The target is prefoldin subunit 2 from leotiomyceta.

Target sequence: MAEKALSAKKQQELQVQYSNYKDTLQAIAQKIGDVEQEGEEHKLVLETLTPLPGDRKCFRMINGVLVERTVSEVLPALQTNAEGLKKVLEDLVKQYRAKQEDMDKWKKKNNIQVVQQ

Starting minibinder: SREDELAALLSPQDQRNFRKFMRIVRKLKRQGKWSLKKHPALVIAFFPFAELLREQGVSEEELLRLIQ

Predicted complex (target, then binder):
């Protein structure tokens, strides 16, 4: 009775832990995709604006209002943002790999065999 | 297509960037993620394309429709 209840409880705990690993990895992967998309957007803006004269007019949306700016006014912030996105992406990739290694170690420790489809 | 007609009004470099812009907007629309408030960098990029196309005779109404 007690051994069977402990074995069933252990199996349930392992299933919850496996689900938590998968959910975390999926969440990180989604964040990576979101950051890559935002980076692609910034790359396009920089490619579009860099060859333009610095006094060329452009617009920003701030709180739903279009505010007139110039290319020279917006380029530095856009470049800083693009560099920041690259660093965030690098950190997210490191987090993903570290979590994946944790999961692999957990699988070995608990003799887990995952059957994929 | 109208996107191809609009691109033809631009220099080769601007055509590539315009087509990339429209591809990103279409992708976001298909995903249900497109809004001007959520993509401020794309809003900044739009107006240089809009200015170039307006100089070539494209109406402001049509330009706004590109990003709706």
């Amino acid at each position: 009775m007690a051994e069977k209840a402990l074995s069933a409880k252990k199996q349930q705990e392992l299933q919850v832990q496996y689900s938590n690993y998968k959910d975390t990895l999926q969440a990180i992967a989604q964040k990576i995709g979101d950051v890559e998309q935002e980076g692609e957007e910034h790359k396009l803006v920089l490619e579009t604006l860099t060859p333009l004269p610095g006094d060329r007019k452009c617009f920003r949306m701030i709180n739903g209002v279009l505010v007139e700016r110039t290319v020279s006014e917006v380029l530095p912030a856009l470049q800083t943002n693009a560099e920041g996105l690259k660093k965030v992406l690098e950190d997210l990739v490191k987090q993903y790999r570290a979590k994946q290694e944790d999961m692999d170690k957990w699988k070995k420790k608990n003799n887990i065999q995952v059957v994929q489809q | 297509s109208r996107e191809d007609e609009l691109a033809a009004l631009l220099s080769p470099q601007d055509q590539r960037n315009f087509r990339k812009f429209m591809r990103i907007v279409r992708k976001l629309k298909r995903q249900g993620k497109w809004s001007l408030k959520k993509h401020p960098a794309l809003v900044i990029a739009f107006f240089p394309f809009a200015e170039l196309l307006r100089e070539q005779g494209v109406s402001e109404e049509e330009l706004l429709r590109l990003i709706q």

All structures and effects of substitutions described here are computed predictions, not measurements.

Problem: The first design changes F to Y at position 21, where the binder's phenylalanine rests against target L44. How does binding fare against the starting baseline?

Solution: Predicted binding is severely impaired, and no reliable pose emerges. The added hydroxyl may be unwelcome in this greasy contact.

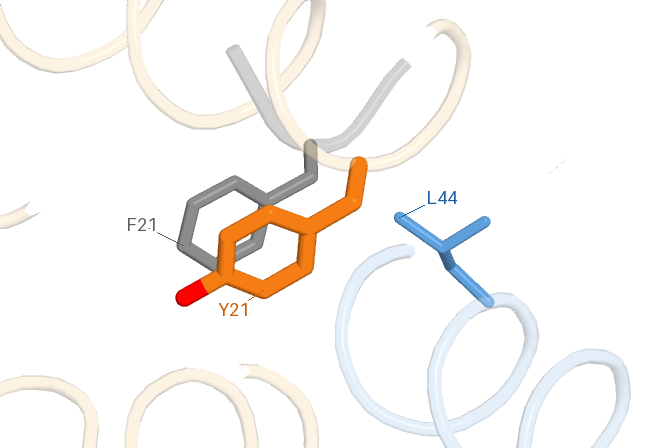
F to Y at position 21 beside target L44, with the old side chain gray, the new one orange and target residues blue. Only one of the repeated predictions is pictured each time, with dashes for its possible hydrogen bonds; the text follows the consensus of the predictions, so the two can differ.

Problem: Does K to R at position 37, with L to F at position 42, help or harm? The loop lysine grazes target M61 and G64, and the leucine lies against target E41.

Solution: It harms predicted binding. The arginine finds no steady partner, while the phenylalanine meets target E41 and L44. These contacts don't explain the decline.

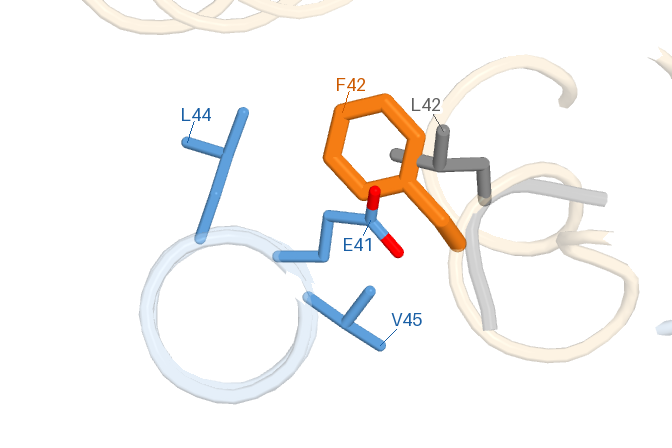
L to F at position 42, with target E41, L44 and V45.

Problem: Binder L42 and F47, in helix 3, touch target E41 and F59 respectively. Does L to K at position 42, with F to R at position 47, compromise binding?

Solution: Yes, the predicted loss is large, and the binder's placement becomes uncertain. Trading two hydrophobic side chains for charges probably disrupts packing.

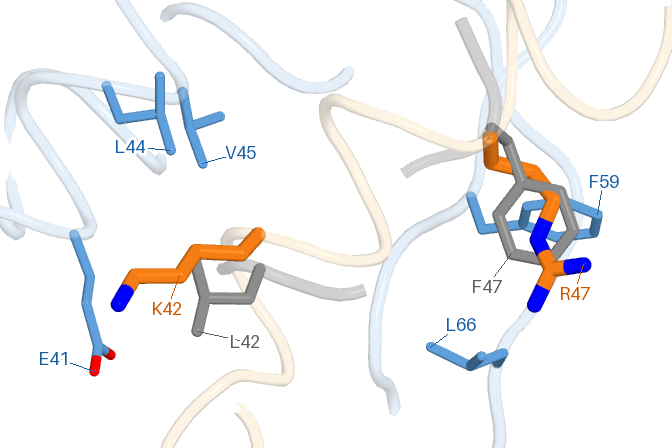
L to K at position 42 and F to R at position 47, with target E41 and F59.

Problem: What's the effect of N to Q at position 17 with L to H at position 36? The asparagine sits against target L44, and the loop leucine skims target M61.

Solution: Negative, by prediction. With no dependable pose and two substitutions, the cause stays open.

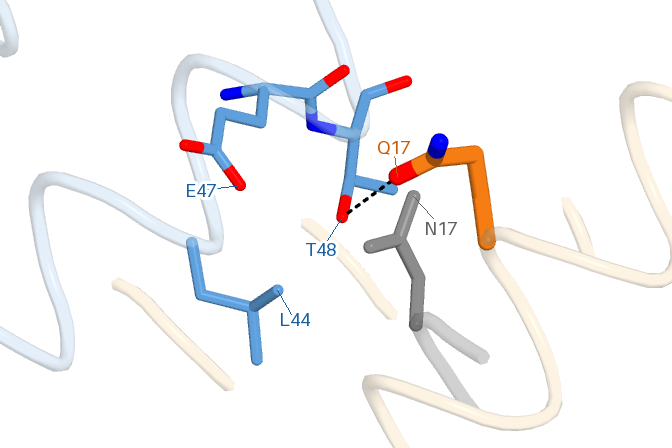
N to Q at position 17, with target L44, E47 and T48.

Problem: Binder I24, in helix 2, leans on target E40. Characterise the outcome of I to V at position 24.

Solution: Predicted binding is impaired. Valine touches target L44 instead, while binder N17 loses that residue and binder K27 loses its hydrogen bond to target Q37. The shorter side chain may change how the helix sits.

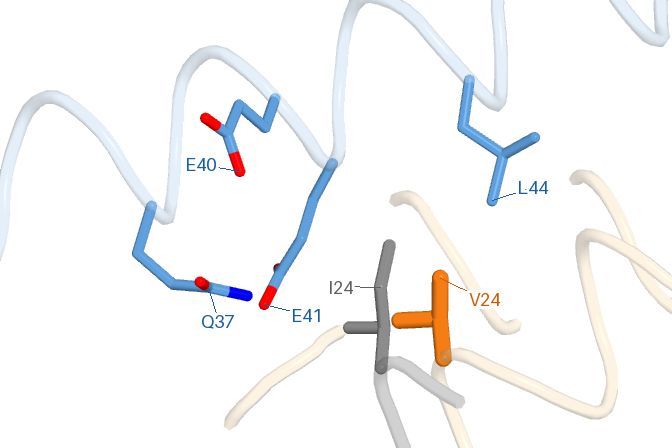
I to V at position 24, with target Q37, E40 and L44.

Problem: Does N to G at position 17, removing a side chain that meets target L44, help or harm?

Solution: It harms modelled binding. Glycine hardly reaches that leucine, and binder I24 and K27 lose their contacts with target E40 and Q37 respectively. Glycine's flexibility may loosen helix 2.

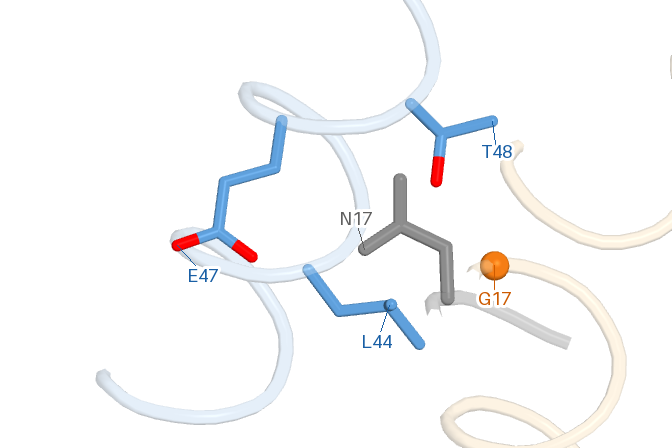
N to G at position 17, with target L44, E47 and T48.

Problem: Does K to A at position 37, with A to E at position 41, compromise binding? The old lysine brushes target M61 and G64, and the old alanine brushes target H42 and V45.

Solution: Yes, predicted binding falls. Binder A37 makes no lasting contact. The glutamate fits against target H42 and L78 but lies near target E38, so repulsion between like charges may contribute.

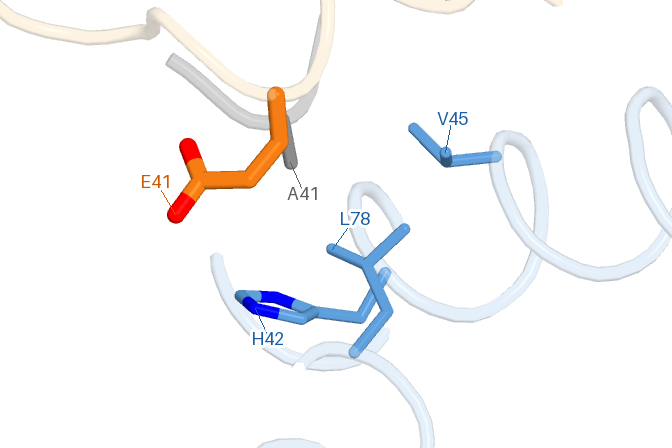
A to E at position 41, with target H42, V45 and L78.

Problem: What's the effect of L to K at position 42 with F to I at position 47? The original residues contact target E41 and F59 respectively.

Solution: Strongly negative in the prediction, with no trustworthy pose. Both designs containing binder K42 fare badly, which casts suspicion on the lysine, though neither isolates it.

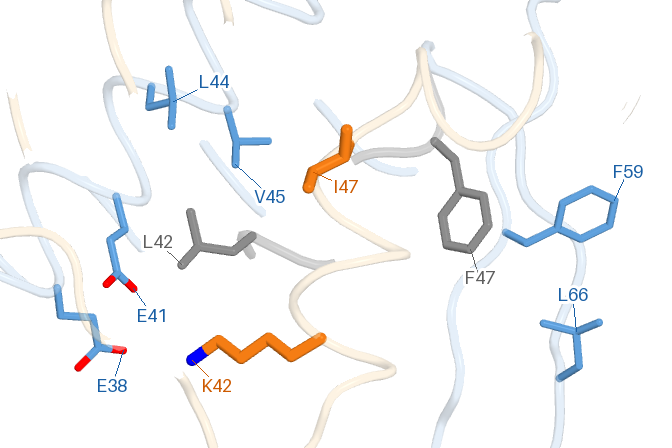
L to K at position 42 and F to I at position 47, with target E41 and F59.

Problem: Binder A41 lightly touches target H42 and V45. Characterise the outcome of A to S at position 41.

Solution: Computed binding is impaired. Serine only grazes target E41, H42 and V45, and binder H39 stops packing against target E41. A small polar group seems poorly suited to this partly hydrophobic spot.

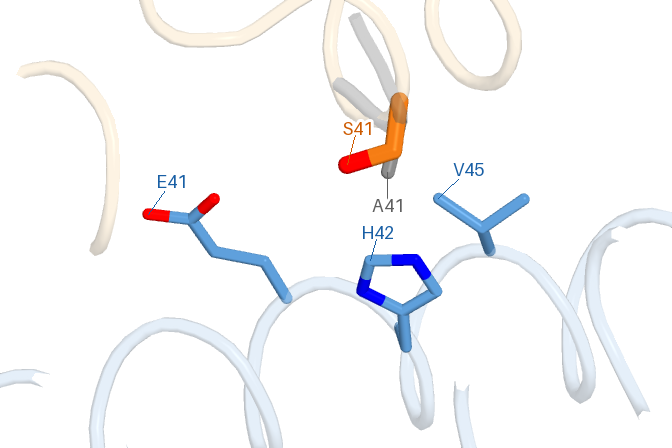
A to S at position 41, with target E41, H42 and V45.

Problem: Binder I44, in helix 3, nestles among target V45, R60 and L78. Does I to M at position 44 help or harm?

Solution: Neither, really: predicted binding is similar, so the baseline stays. Methionine keeps target R60 and L78 and exchanges V45 for V74, apparently an even trade.

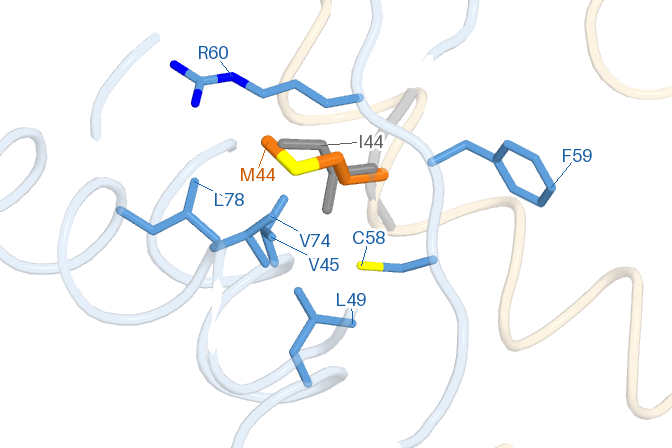
I to M at position 44, with target V45, R60, V74 and L78.

Problem: Does A to V at position 41, with L to E at position 52, compromise binding? The alanine skims target H42 and V45, and the leucine just reaches target R56.

Solution: No, it's a large predicted improvement, and both substitutions enter the baseline. Valine presses against target E41, H42 and V45, and binder K27 gains a salt bridge to target E40. Binder E52 has no steady partner, so fuller nonpolar packing at 41 is a plausible reason, but the substitutions aren't tested separately.

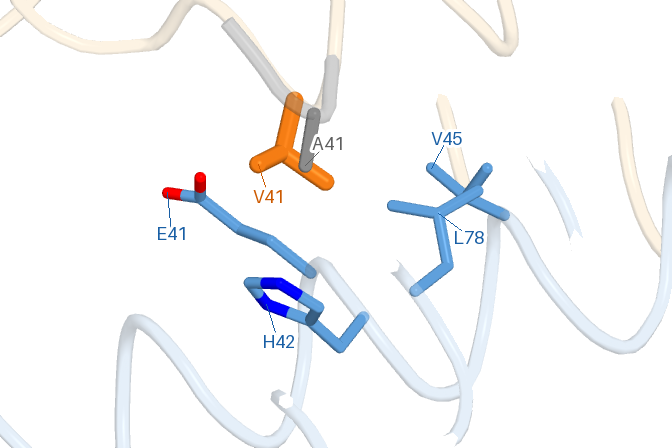
A to V at position 41, with target E41, H42, V45 and L78.

Problem: What's the effect of N to D at position 17 with I to K at position 24? Both baseline residues touch target L44, and the isoleucine also meets target E40.

Solution: Sharply negative, by prediction. Aspartate merely brushes target E47 and T48. Lysine forms a salt bridge with target E40, but binder R23 and K27 lose theirs, and K27 also loses its hydrogen bond to target Q37. The new charge may compete with existing ones while sacrificing hydrophobic packing.

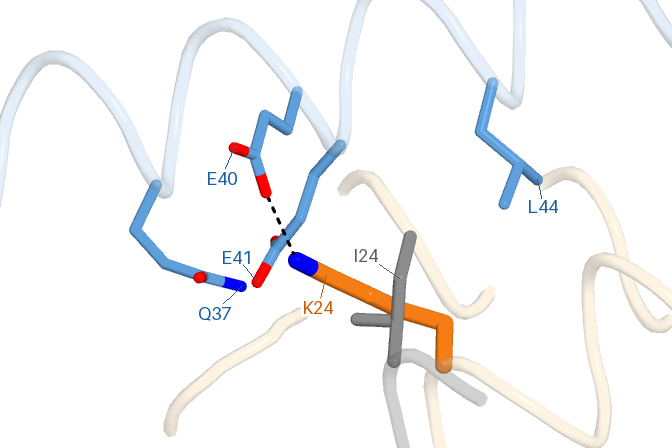
I to K at position 24, with target Q37, E40 and L44.

Problem: Characterise the outcome of Q to I at position 13 with L to F at position 42. The glutamine grazes target E47 and P51, and the leucine rests on target E41.

Solution: Predicted binding is greatly impaired. Isoleucine makes no stable contact, while phenylalanine meets target E41 and V45. Binder I44 gains target V74, but binder R23 and K27 lose the same polar links as in the previous design. Both designs with binder F42 decline, hinting that the ring is too bulky, though it never appears alone.

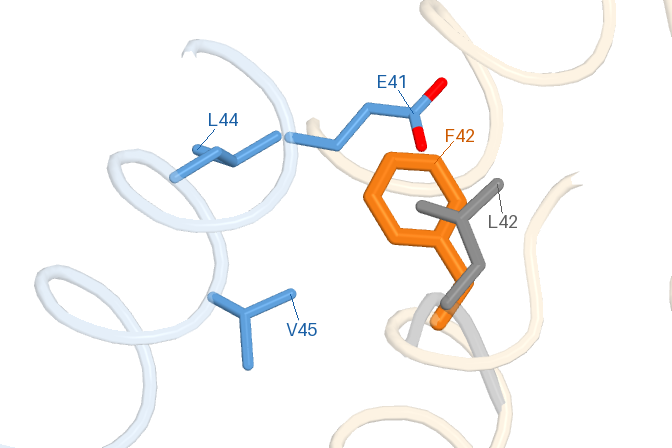
L to F at position 42, with target E41, L44 and V45.

Problem: Binder F47 lies against F59 and L66 on the target's strands. Does F to Y at position 47 help or harm?

Solution: It harms predicted binding. Tyrosine contacts target K57, C58 and F59, leaving L66, and binder R23 loses its salt bridge to target E40. The hydroxyl may steer the ring away from a favorable hydrophobic contact.

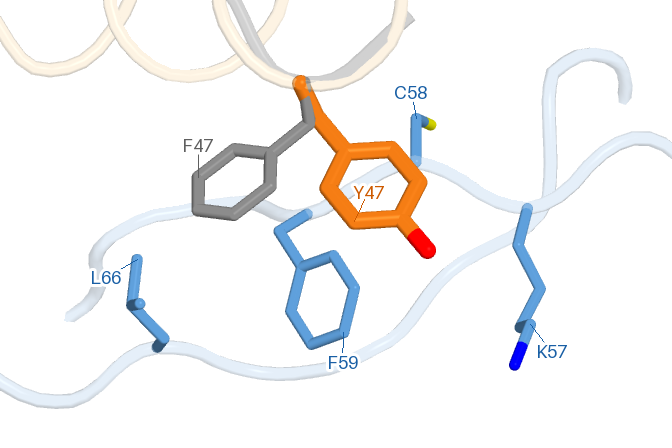
F to Y at position 47, with target K57, C58, F59 and L66.

Problem: Binder P48, in helix 3, touches target L52. Does P to Y at position 48 compromise binding?

Solution: No, predicted binding improves, and the substitution joins the baseline. Tyrosine spans target T48, L52 and R56. Binder E52 takes over from binder E51 in pairing with target R56, while binder A45 loses target V45. The broad ring probably covers this patch better than proline can.

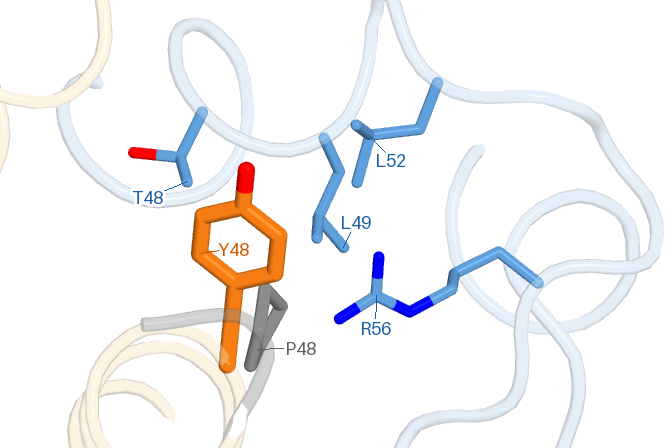
P to Y at position 48, with target T48, L52 and R56.

Problem: What's the effect of I to R at position 24 with I to Y at position 44? The first isoleucine contacts target E40 and L44, the second target V45, R60 and L78.

Solution: Negative, as modelled. Arginine shifts to target Q37 and E41, and tyrosine adds target L49, C58, F59 and V74. However, binder K27 loses its salt bridge, and binder L28 and H39 lose packing against target Q37 and E41. The larger side chains may gain local contacts at the expense of overall fit.

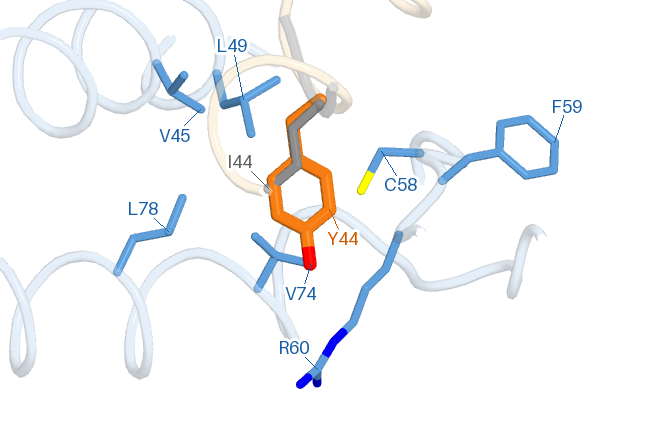
I to Y at position 44, with target V45, L49, F59, R60 and L78.

Problem: Characterise the outcome of Q to W at position 13 with F to Q at position 47. Binder Q13 hydrogen bonds to the backbone of target E47, and binder F47 touches target F59 and L66.

Solution: Predicted binding is essentially unchanged, and the baseline stays. Tryptophan keeps the hydrogen bond and adds packing against target E47 and P51, while the new glutamine retains only target F59. Gain and loss may cancel.

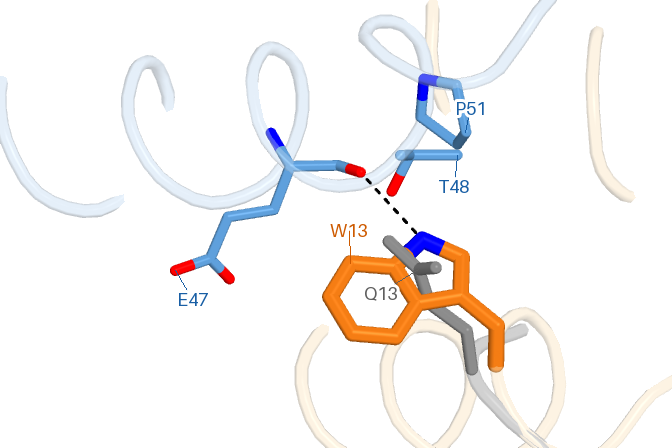
Q to W at position 13, with target E47, T48 and P51.

Problem: Does I to M at position 44, with F to L at position 47, help or harm? The isoleucine meets target V45, R60 and L78, and the phenylalanine meets target F59 and L66.

Solution: Neither, according to the prediction, so the baseline holds. Those contacts survive, methionine adds target V74, and binder P40 reaches target M61. Both replacements seem to do the same hydrophobic job as the originals.

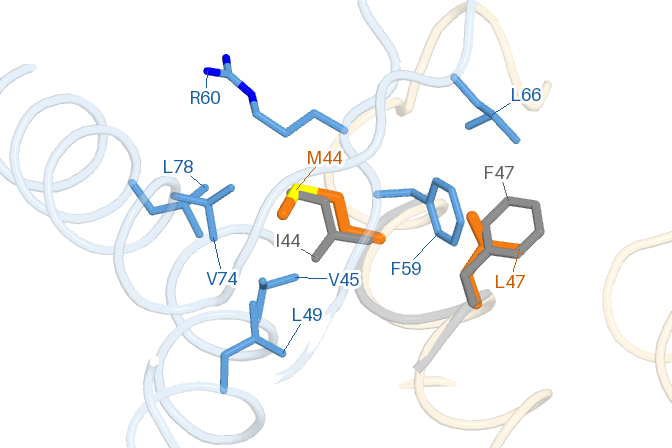
I to M at position 44 and F to L at position 47, with target V45, F59, L66 and V74.

Problem: Does K to R at position 27, with K to Y at position 33, compromise binding? Binder K27 hydrogen bonds to target Q37 and pairs with target E40, while the loop's K33 skims target Q30 and D34.

Solution: No, predicted binding roughly matches the baseline, which is retained. Arginine preserves both links, tyrosine finds no steady partner, and binder K37 settles against target M61. Either positive side chain appears to serve at 27.

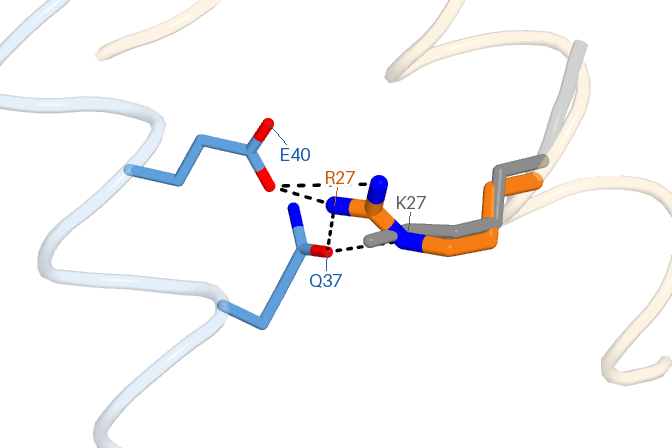
K to R at position 27, with target Q37 and E40.

The best design carries A to V at position 41, P to Y at position 48 and L to E at position 52. It is predicted to bind far better than the start, with a confidently modelled interface.

Final sequence: SREDELAALLSPQDQRNFRKFMRIVRKLKRQGKWSLKKHPVLVIAFFYFAEELREQGVSEEELLRLIQ

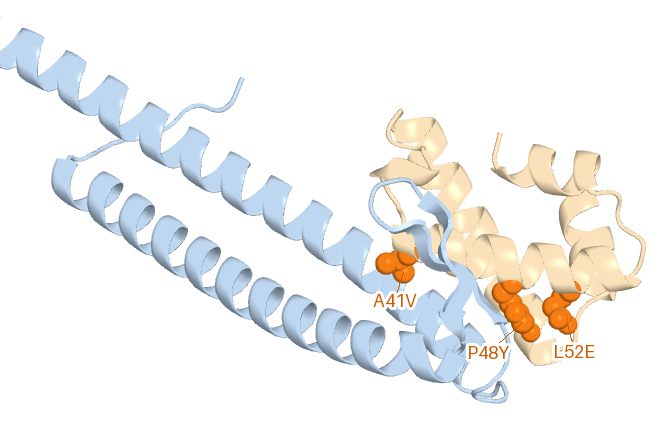
The final complex, with the target pale blue, the binder pale orange and the substituted side chains as orange spheres.

The predictions favor a binder that covers the target helix from Q37 to T48 and reaches the neighboring strands. In binder helix 2, they favor N17, K20, F21 and I24 around target L44, flanked by positive charges at 20 and 27 that pair with target E47 and E40.

In binder helix 3, they favor compact nonpolar valine at 41, leucine at 42, and isoleucine or methionine at 44. Phenylalanine suits 47, although leucine and glutamine are tolerated in paired substitutions. Tyrosine at 48 covers target T48, L52 and R56, with glutamate at 52 pairing with that arginine.

They disfavor added hydroxyls at binder positions 21, 41 and 47, and shorter side chains at 17 and 24. Paired substitutions also suggest avoiding positive charge at 24, negative charge at 41, and lysine or phenylalanine at 42. Extra contacts aren't predicted to pay off when the binder gives up its links to target Q37 and E40.